# Mutating a nanobody against a DUF2007 domain

How can a binder cover a greasy surface without stranding the polar groups around it? The problem arises on the target here, a DUF2007 domain-containing protein from Bacillota. Its helices present hydrophobic side chains mixed with charged glutamates, next to a strand and the tail of the chain.

Target sequence: MSGDEKGNRPVVIASFLDPNEAHIFRGMLESEGIEAFVYHERSATIMPITISGVQVAVREKDLDIARSLLEEIRSG

Starting nanobody (VHH): QVQLQESGGGLVQAGGSLRLSCAASGTTVSRNTMGWYRQAPGKEREFVAAIYRDGSTEYADSVKGRFTISRDNAKNTVYLQMNSLKPEDTAVYYCAVIRLGPSGRGLYYYWGQGTQVTVSS

Modelled complex:
């Protein structure tokens, strides 16, 4: 059967009200070799999305590694 | 408990250089994302530079090419080399440990005490 692209879909793992903080978090992930995607809910003046500010996602295949990193760098 | 102590600030003429230091205790600088922020009178605290766990660095556009963040893991210390200083760089400079906040919402910071940098024209 043909190859399966499951595991390549972005999965949101964190959200930020401040876009600058999302940028820093993306840098944290990428410094560990994890590709990160930043979704801005509102970059145009006519996009009335009211769900949380800026989302950071990783590919599904990286989710377990990303969660382990989050536990390691997160303070209790 | 995490403690950060900045030093190296002072008064300098425009075009000059300063090197700030941030000595850390209660944490290991090489195991964390470390940053420098600054706050000028009447303004919000703003990002200046970060050094990530793998040693890669990031800078605010306003300081890129003039400032360099680095660390000395043996001394558990982070540095900010500031060259070609301008009066607009005048601020209190803060060292920070940067972590993800609870429930993946926002970042969480451990701040130092700050060191004053004043650039005269």
């Amino acid at each position: 059967m043909s190859g399966d692209e499951k595991g390549n879909r972005p999965v949101v793992i964190a959200s930020f009200l401040d876009p600058n903080e999302a940028h820093i978090f993306r840098g944290m992930l990428e410094s560990e070799g994890i590709e990160a995607f930043v979704y801005h809910e509102r970059s145009a003046t006519i996009m009335p999305i009211t769900i949380s500010g800026v989302q950071v996602a990783v590919r599904e295949k990286d989710l377990d590694i990303a969660r382990s990193l989050l536990e390691e760098i997160r303070s209790g | 408990q995490v403690q950060l102590q900045e030093s190296g600030g002072g008064l300098v003429q425009a075009g000059g250089s300063l090197r700030l230091s941030c000595a850390a205790s209660g944490t290991t600088v090489s195991r964390n994302t470390m940053g420098w922020y600054r706050q000028a009178p009447g303004k919000e605290r703003e990002f200046v530079a970060a050094i990530y766990r793998d040693g890669s660095t990031e800078y605010a556009d306003s300081v890129k090419g003039r400032f360099t963040i680095s660390r000395d893991n043996a001394k558990n210390t982070v540095y900010l080399q500031m060259n070609s200083l301008k009066p607009e760089d005048t601020a209190v400079y803060y060292c920070a440990v940067i972590r993800l906040g609870p429930s993946g919402r926002g970042l969480y910071y451990y701040w130092g005490q700050g060191t004053q940098v004043t650039v005269s024209s």

All structures and binding changes described here are a computational model's predictions, and none is an experimental observation. Residues are numbered sequentially along each chain, without an antibody numbering scheme.

At the start, the nanobody's CDR2 lies against target residues G27, M28, S31 and E32, while CDR3 reaches target F16, E21, I24, F25, L70 and I73. Each round makes a mutation in the parent, the best design so far, and is judged against it.

## Round 1: Y109→M

In CDR3, Y109 hydrogen-bonds to the target's E21. What happens when methionine, which has no hydroxyl, takes its place?

Predicted affinity stays about the same, and the parent is kept. M109 makes no lasting contact with the target, so the tyrosine's hydrogen bond seems to contribute little, perhaps because water can satisfy the glutamate equally well.

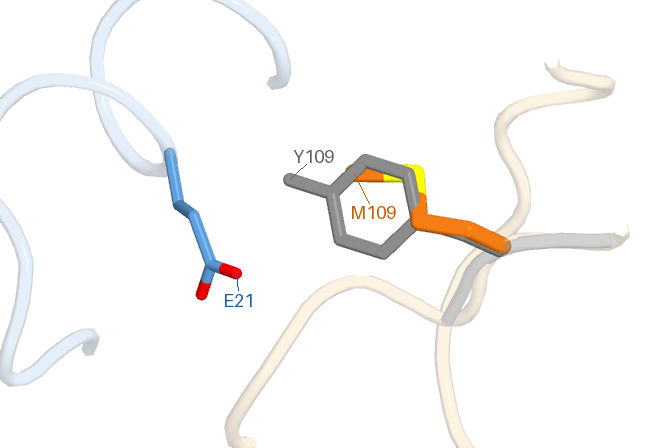
Y109→M near target E21, with the old side chain in gray, the new one in orange and the target in blue. Dashes in these pictures mark polar contacts in a single prediction; the description keeps to bonds found in a majority of the models.

## Round 2: T33→L

T33 in CDR1 rests against target M28. How does the larger, purely hydrophobic leucine fare here?

It is expected to reduce affinity and is dropped. L33 still meets M28, while binder Y52 gains a hydrogen bond to the backbone of target I24 and binder R53 reaches target I73. These gains do not explain the decline, although leucine may be an awkward fit for the space.

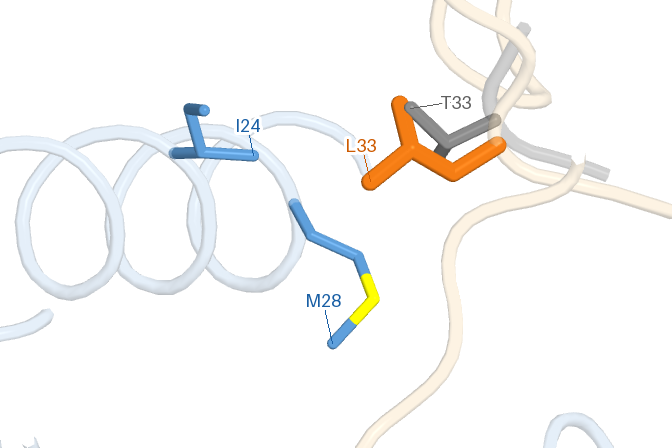
T33→L with target I24 and M28.

## Round 3: G101→Y

G101 in CDR3 only grazes target R74. What does a large aromatic side chain do in its place?

By the model, binding is about as likely as before, so the parent stays. Y101 also just brushes R74. Elsewhere, binder E58 loses its hydrogen bond to target H23, and binder R99 and L100 lose their packing against target I73 and F16, respectively, at no evident net cost.

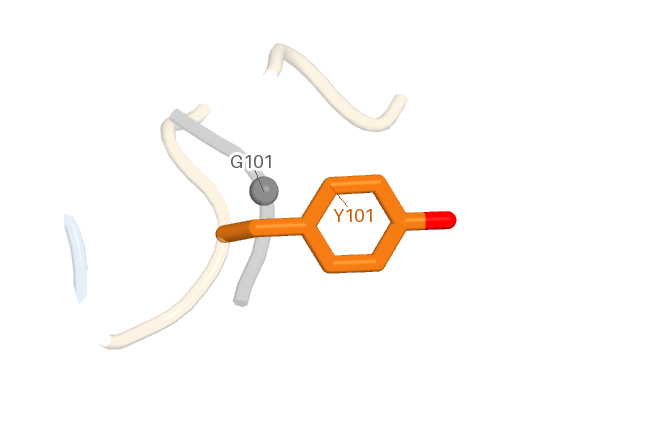
Y101 replacing G101, with no target residue near enough to be drawn.

## Round 4: Y52→G

Y52 in CDR2 lies across target G27, M28 and S31. What follows from removing its side chain?

The modelled interface deteriorates, and the mutation is rejected. G52 has no stable contact with the target, and the nanobody shifts its pose. Binder L100 picks up target M28 and I73, and binder L107 picks up target F25. However, the salt bridge from binder R53 to target E72 disappears, as do the contacts of binder E58 and R99 with target H23 and I73. A side chain at 52 probably helps seat CDR2 on the helix.

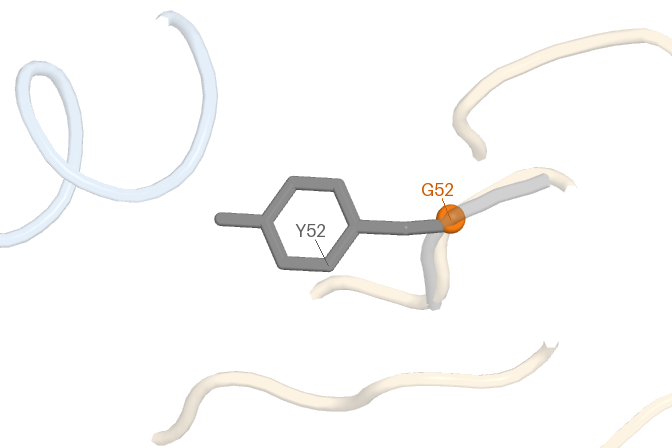
Y52→G, with the old binder overlaid on the new pose and no target residue close enough to be drawn.

## Round 5: L107→V

L107 in CDR3 nestles against target F16, E21 and I24, and its backbone hydrogen-bonds to E21. How does the shorter valine compare?

Predicted affinity falls sharply, so leucine stays. V107 keeps F16, E21 and the backbone bond but no longer reaches I24. The likely cost is a gap in the hydrophobic packing.

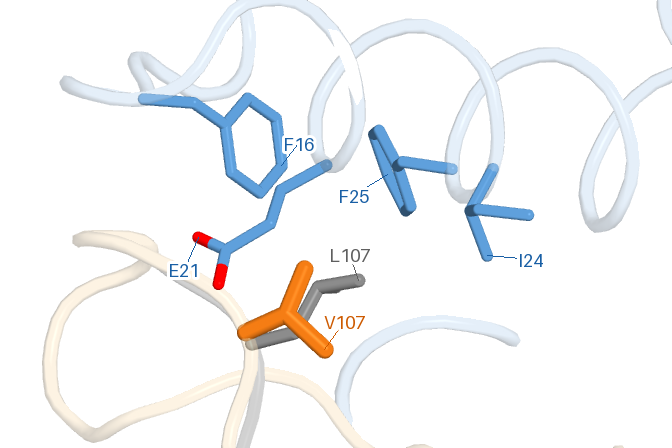
L107→V with target F16, E21, I24 and F25.

## Round 6: Y110→R

Y110 in CDR3 has no persistent contact with the target. Does a positive charge here make a difference?

The mutation is expected to leave affinity much as it is, and it is not adopted. R110 finds no steady partner either. The site has several glutamates, but an arginine that pairs with none of them apparently offers little.

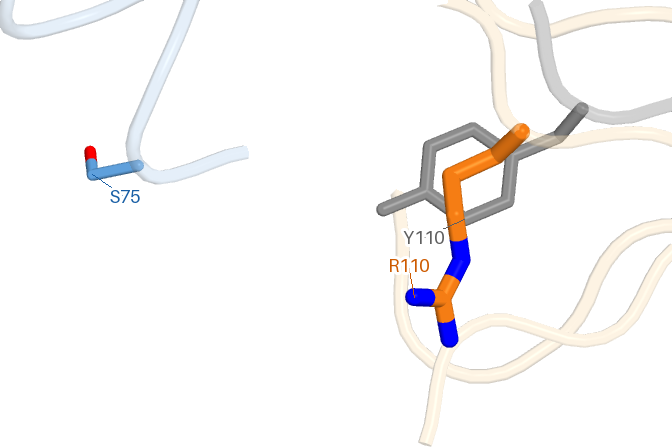
Y110→R near target S75.

## Round 7: Y52→F

Y52 of CDR2 covers target G27, M28 and S31. What if it keeps its ring and loses its hydroxyl?

Predicted affinity rises, and this design becomes the parent. F52 retains those contacts and adds target I24. The gain comes even though binder E58 parts from target H23 and binder L100 from target F16. A ring without a hydroxyl may settle more comfortably on this largely nonpolar stretch of helix.

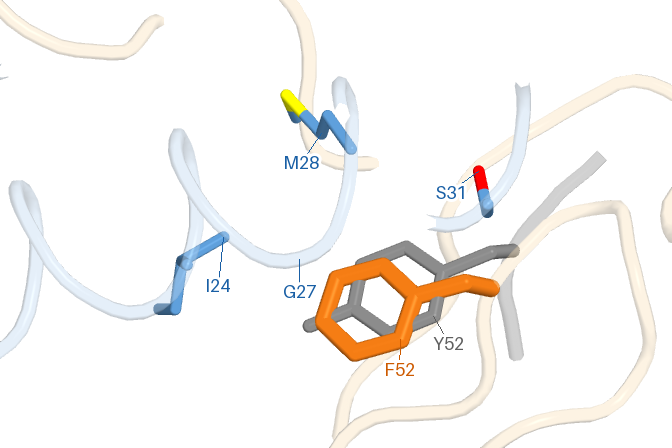
Y52→F with target I24, G27, M28 and S31.

## Round 8: L107→V

In the parent carrying F52, L107 sits against target F16, E21 and I24. How does valine behave in this setting?

The variant is expected to be a weaker binder and is discarded. V107 holds on to E21 alone, and binder I98 loses touch with target M28. As in round 5, valine seems unable to fill the space that leucine occupies.

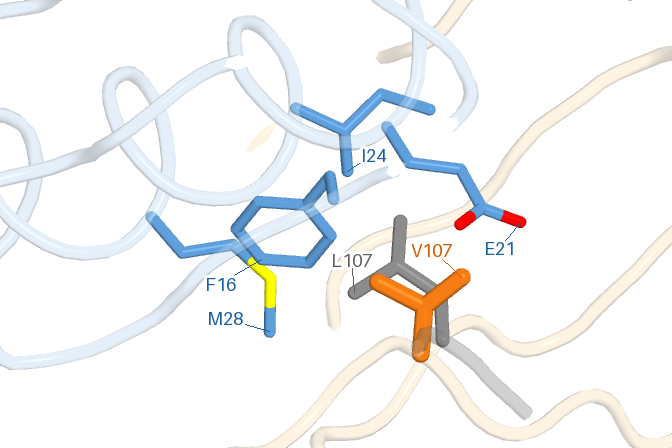
L107→V with target F16, E21, I24 and M28.

## Round 9: G104→N

In the current parent, G104 of CDR3 makes only glancing contact with target R74. What comes of giving it an amide side chain?

The modelled interface improves, and N104 is carried forward alongside F52. The asparagine hydrogen-bonds to target R74 and to the backbone of target I13, lies against A14, and pairs backbone to backbone with S15. Nearby, binder R99 and L100 gain hydrogen bonds to the backbone of target E72 and I73, respectively, and L100 regains target F16. Binder R99 gives up target G76, and binder G101 loses a backbone bond to R74.

An amide can both donate and accept hydrogen bonds, which probably lets it tie CDR3 to the target's strand and tail at once.

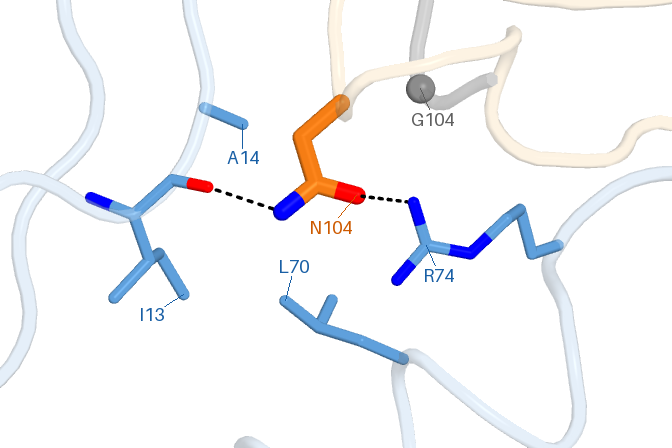
G104→N with target I13, A14, L70 and R74.

## Round 10: S103→N

The neighboring CDR3 residue, S103, does not consistently touch the target. How does asparagine do at this position?

Predicted affinity holds roughly level, leaving the parent in place. N103 is no more engaged than the serine. An amide's value seems to depend on having partners within reach.

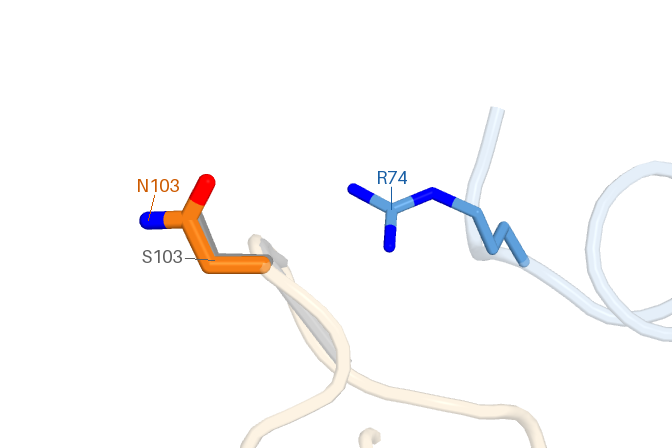
S103→N near target R74.

## Round 11: L107→I

L107 contacts target F16, E21 and I24, with a backbone hydrogen bond to E21. What happens with isoleucine, which has the same atoms branched differently?

By the model, this variant is less likely to bind, and leucine is retained. I107 preserves F16, E21 and the backbone bond but misses I24, while binder I98 loses target M28. Isoleucine and valine both branch next to the backbone, and both lose I24. Leucine's more distant branch point may be what lets it reach that residue.

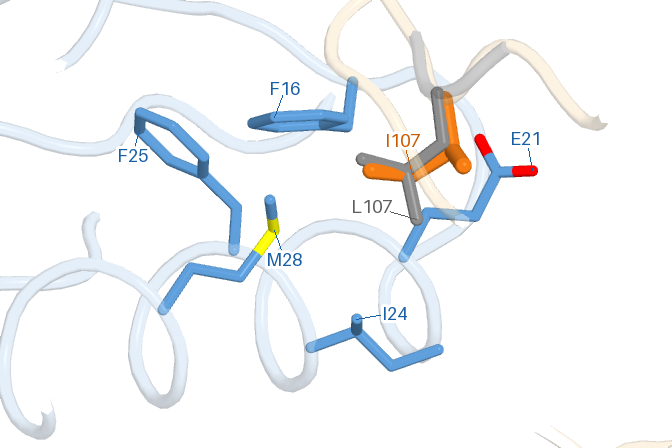
L107→I with target F16, E21, I24, F25 and M28.

## Round 12: G106→V

G106 in CDR3 forms a backbone-to-backbone hydrogen bond with target S15. What is the effect of a branched, nonpolar side chain here?

The modelled interface is about as good as before, and the parent stands. V106 lacks the S15 bond and merely skims target F16 and E21, while binder G101 recovers its backbone bond to target R74. The loss and gain may roughly cancel.

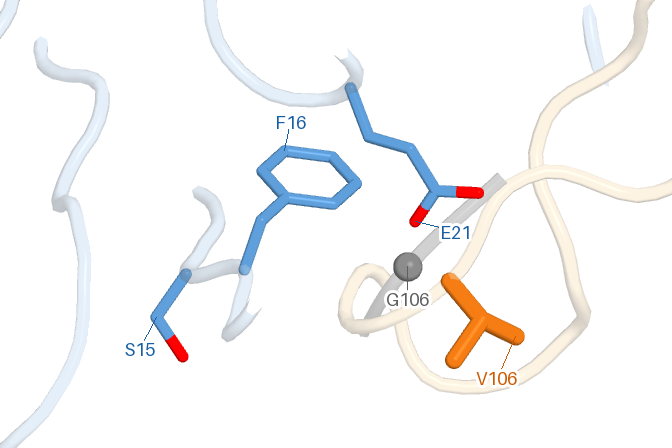
G106→V with target S15, F16 and E21.

## Round 13: S103→P

S103 makes no regular contact with the target. How does CDR3 respond to proline, which restricts the backbone?

Predicted affinity falls, so serine stays. P103 does lean on target R74, and binder framework residue F47 reaches target N20. However, binder R53 loses its salt bridge to target E72, and binder R99 loses both its bond to the E72 backbone and its packing on target I73. Since asparagine is tolerated here, proline's constraint on the loop's shape is the probable cause.

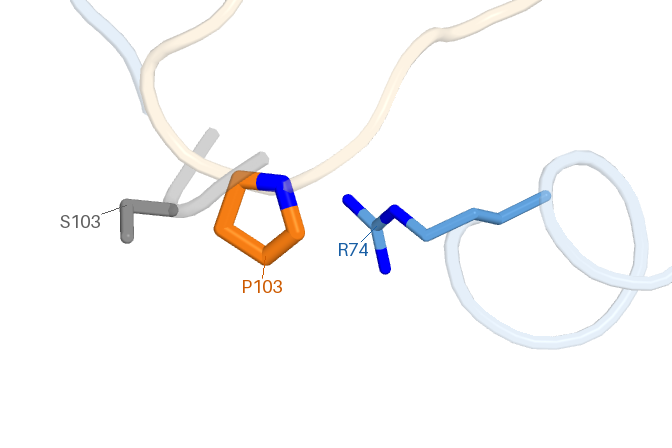
S103→P with target R74.

## Round 14: R53→E

R53 in CDR2 lies against target E32 and forms salt bridges with target E32 and E72. What does reversing its charge do?

This is expected to reduce affinity greatly, and arginine is kept. E53 places a negative charge close to E32, so attraction probably turns into repulsion. Binder F52 also loses target S31, binder R99 its bond to the E72 backbone, and binder L100 target F16. New contacts from binder F47 to target N20 and from L100 to target M28 evidently do not compensate.

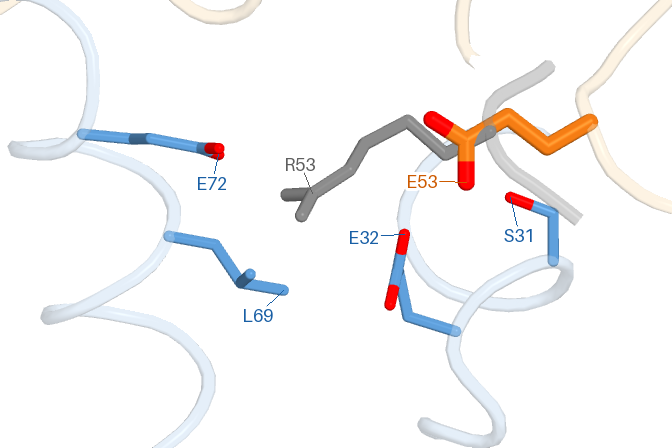
R53→E with target S31, E32, L69 and E72.

## Round 15: F52→N

F52 spreads over target I24, G27, M28 and S31. How does the smaller, polar asparagine compare?

The variant is expected to bind about as well, and F52 remains in the parent. N52 touches only S31, so the contacts do not account for the even result. An aromatic ring is apparently not essential, at least with N104 present, although glycine fared poorly in the starting design.

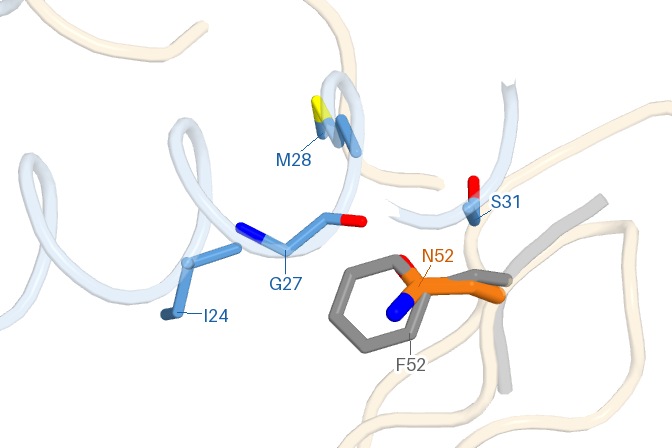
F52→N with target I24, G27, M28 and S31.

## Round 16: G106→S

G106 pairs its backbone with that of target S15. What does a small, polar side chain do at this point in CDR3?

The mutation is expected to enhance affinity, and S106 joins F52 and N104 in the parent. Like valine, serine gives up the S15 bond, only brushes target F16 and E21, and lets binder G101 bond to target R74. This time the backbone of binder P102 bonds to R74 as well. The benefit may therefore be indirect, coming from a loop shape that holds that arginine better.

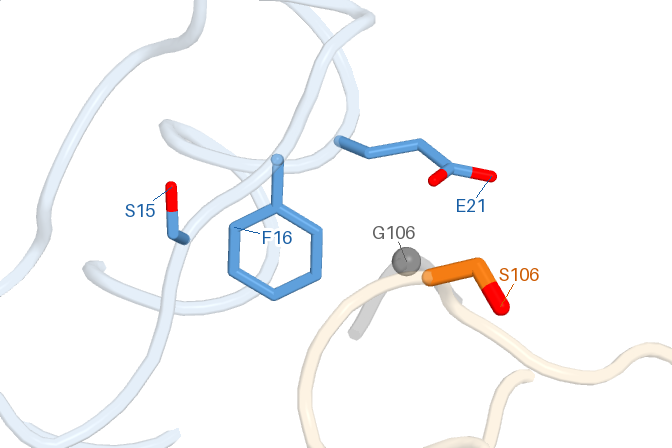
G106→S with target S15, F16 and E21.

## Round 17: T28→S

The binder's T28, in CDR1, has no sustained contact with the target. Does removing its methyl group matter?

Predicted affinity is essentially unchanged, and threonine is kept. S28 is likewise out of contact, as might be expected of a conservative swap away from the interface.

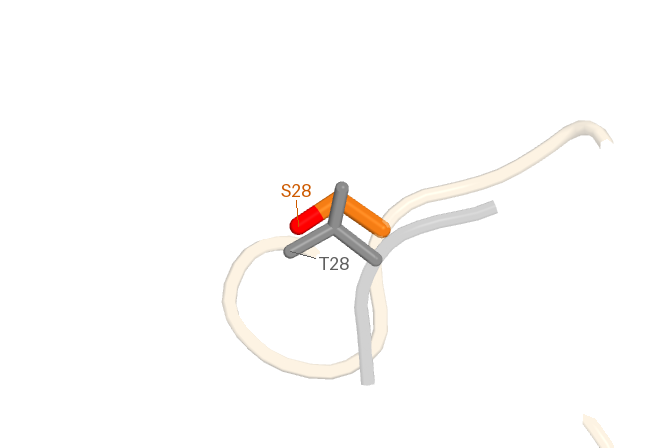
T28→S in the binder, with no target residue near enough to be drawn.

## Round 18: S56→Q

S56 in CDR2 lightly touches target S31. What happens with the longer glutamine?

The model finds binding neither more nor less likely, so the parent carries on. Q56 forms no stable contact, suggesting that the serine's slight touch counts for little.

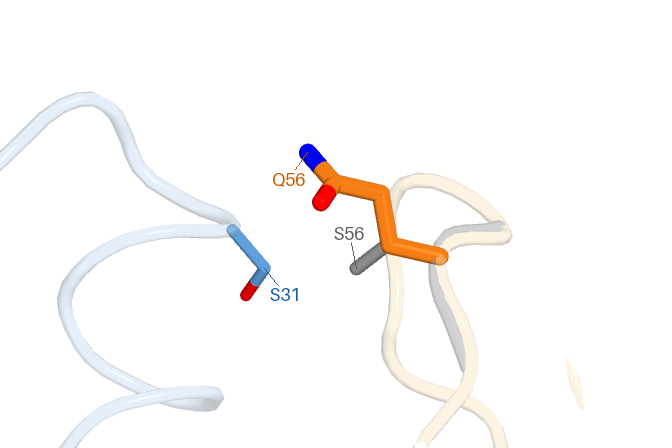
S56→Q near target S31.

## Round 19: R105→Y

R105 in CDR3 skims target S15, F16 and L17. How does an uncharged aromatic ring fare there?

The modelled interface deteriorates, and arginine stays. Y105 grazes only F16. Farther away, binder R53 loses its salt bridge to target E72, and binder R99 loses its hydrogen bonds to the backbone of target E72 and I73. Despite its faint contacts, R105 may help set how the loop and the rest of the nanobody sit.

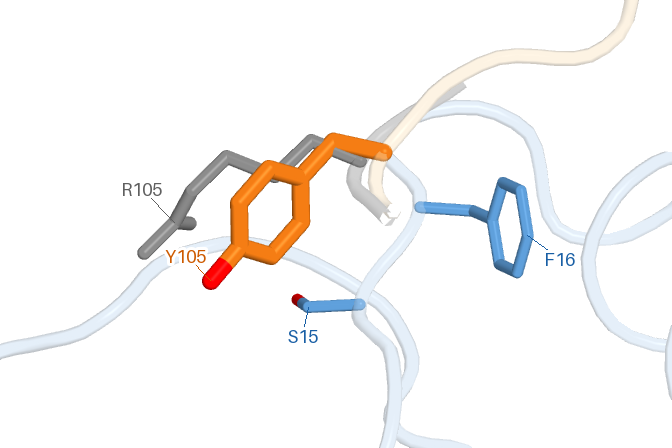
R105→Y with target S15 and F16.

## The resulting design: Y52→F/G104→N/G106→S

The best design overall is the one from round 16. It is expected to be a much stronger binder than the starting nanobody, and its interface is predicted with confidence.

Final sequence: QVQLQESGGGLVQAGGSLRLSCAASGTTVSRNTMGWYRQAPGKEREFVAAIFRDGSTEYADSVKGRFTISRDNAKNTVYLQMNSLKPEDTAVYYCAVIRLGPSNRSLYYYWGQGTQVTVSS

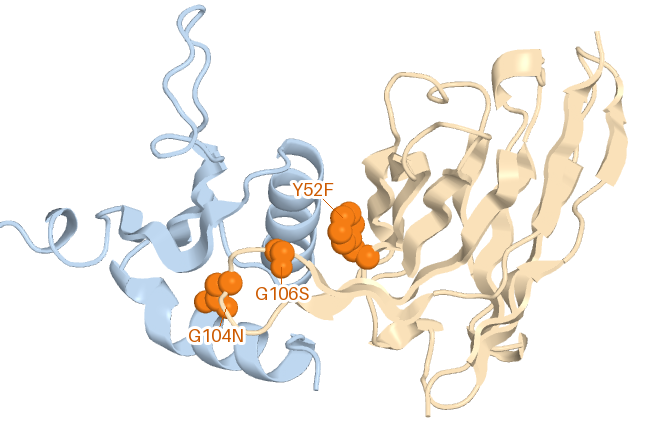
The whole final complex, with the target in pale blue, the binder in pale orange and the side chains that differ from the start as orange spheres.

## What this target wants from a binder

The predictions favor well-fitted nonpolar side chains over the target's hydrophobic patch. Leucine at binder position 107 reaches target F16, E21 and I24, and it outperforms both valine and isoleucine. Phenylalanine at 52 covers target I24, G27, M28 and S31 and is preferred to tyrosine, though asparagine does about as well. Binder I98 and L100 complete the cover, with L100 against target F16, F25, L70 and I73, but neither is tested by mutation.

Around that patch, the model favors complementary polar groups: arginine at binder 53 between target E32 and E72, and asparagine at 104 linking the target's strand to R74. Serine at 106 appears to help the CDR3 backbone grip the target's tail. Binder positions 28, 56, 101, 109 and 110 tolerate the substitutions tried, without gaining from them.

The predictions argue against a negative charge at binder 53, a β-branched residue at 107, glycine at 52 and leucine at 33. They also disfavor proline at 103 and tyrosine at 105, where residues that hardly touch the target may still position those that do.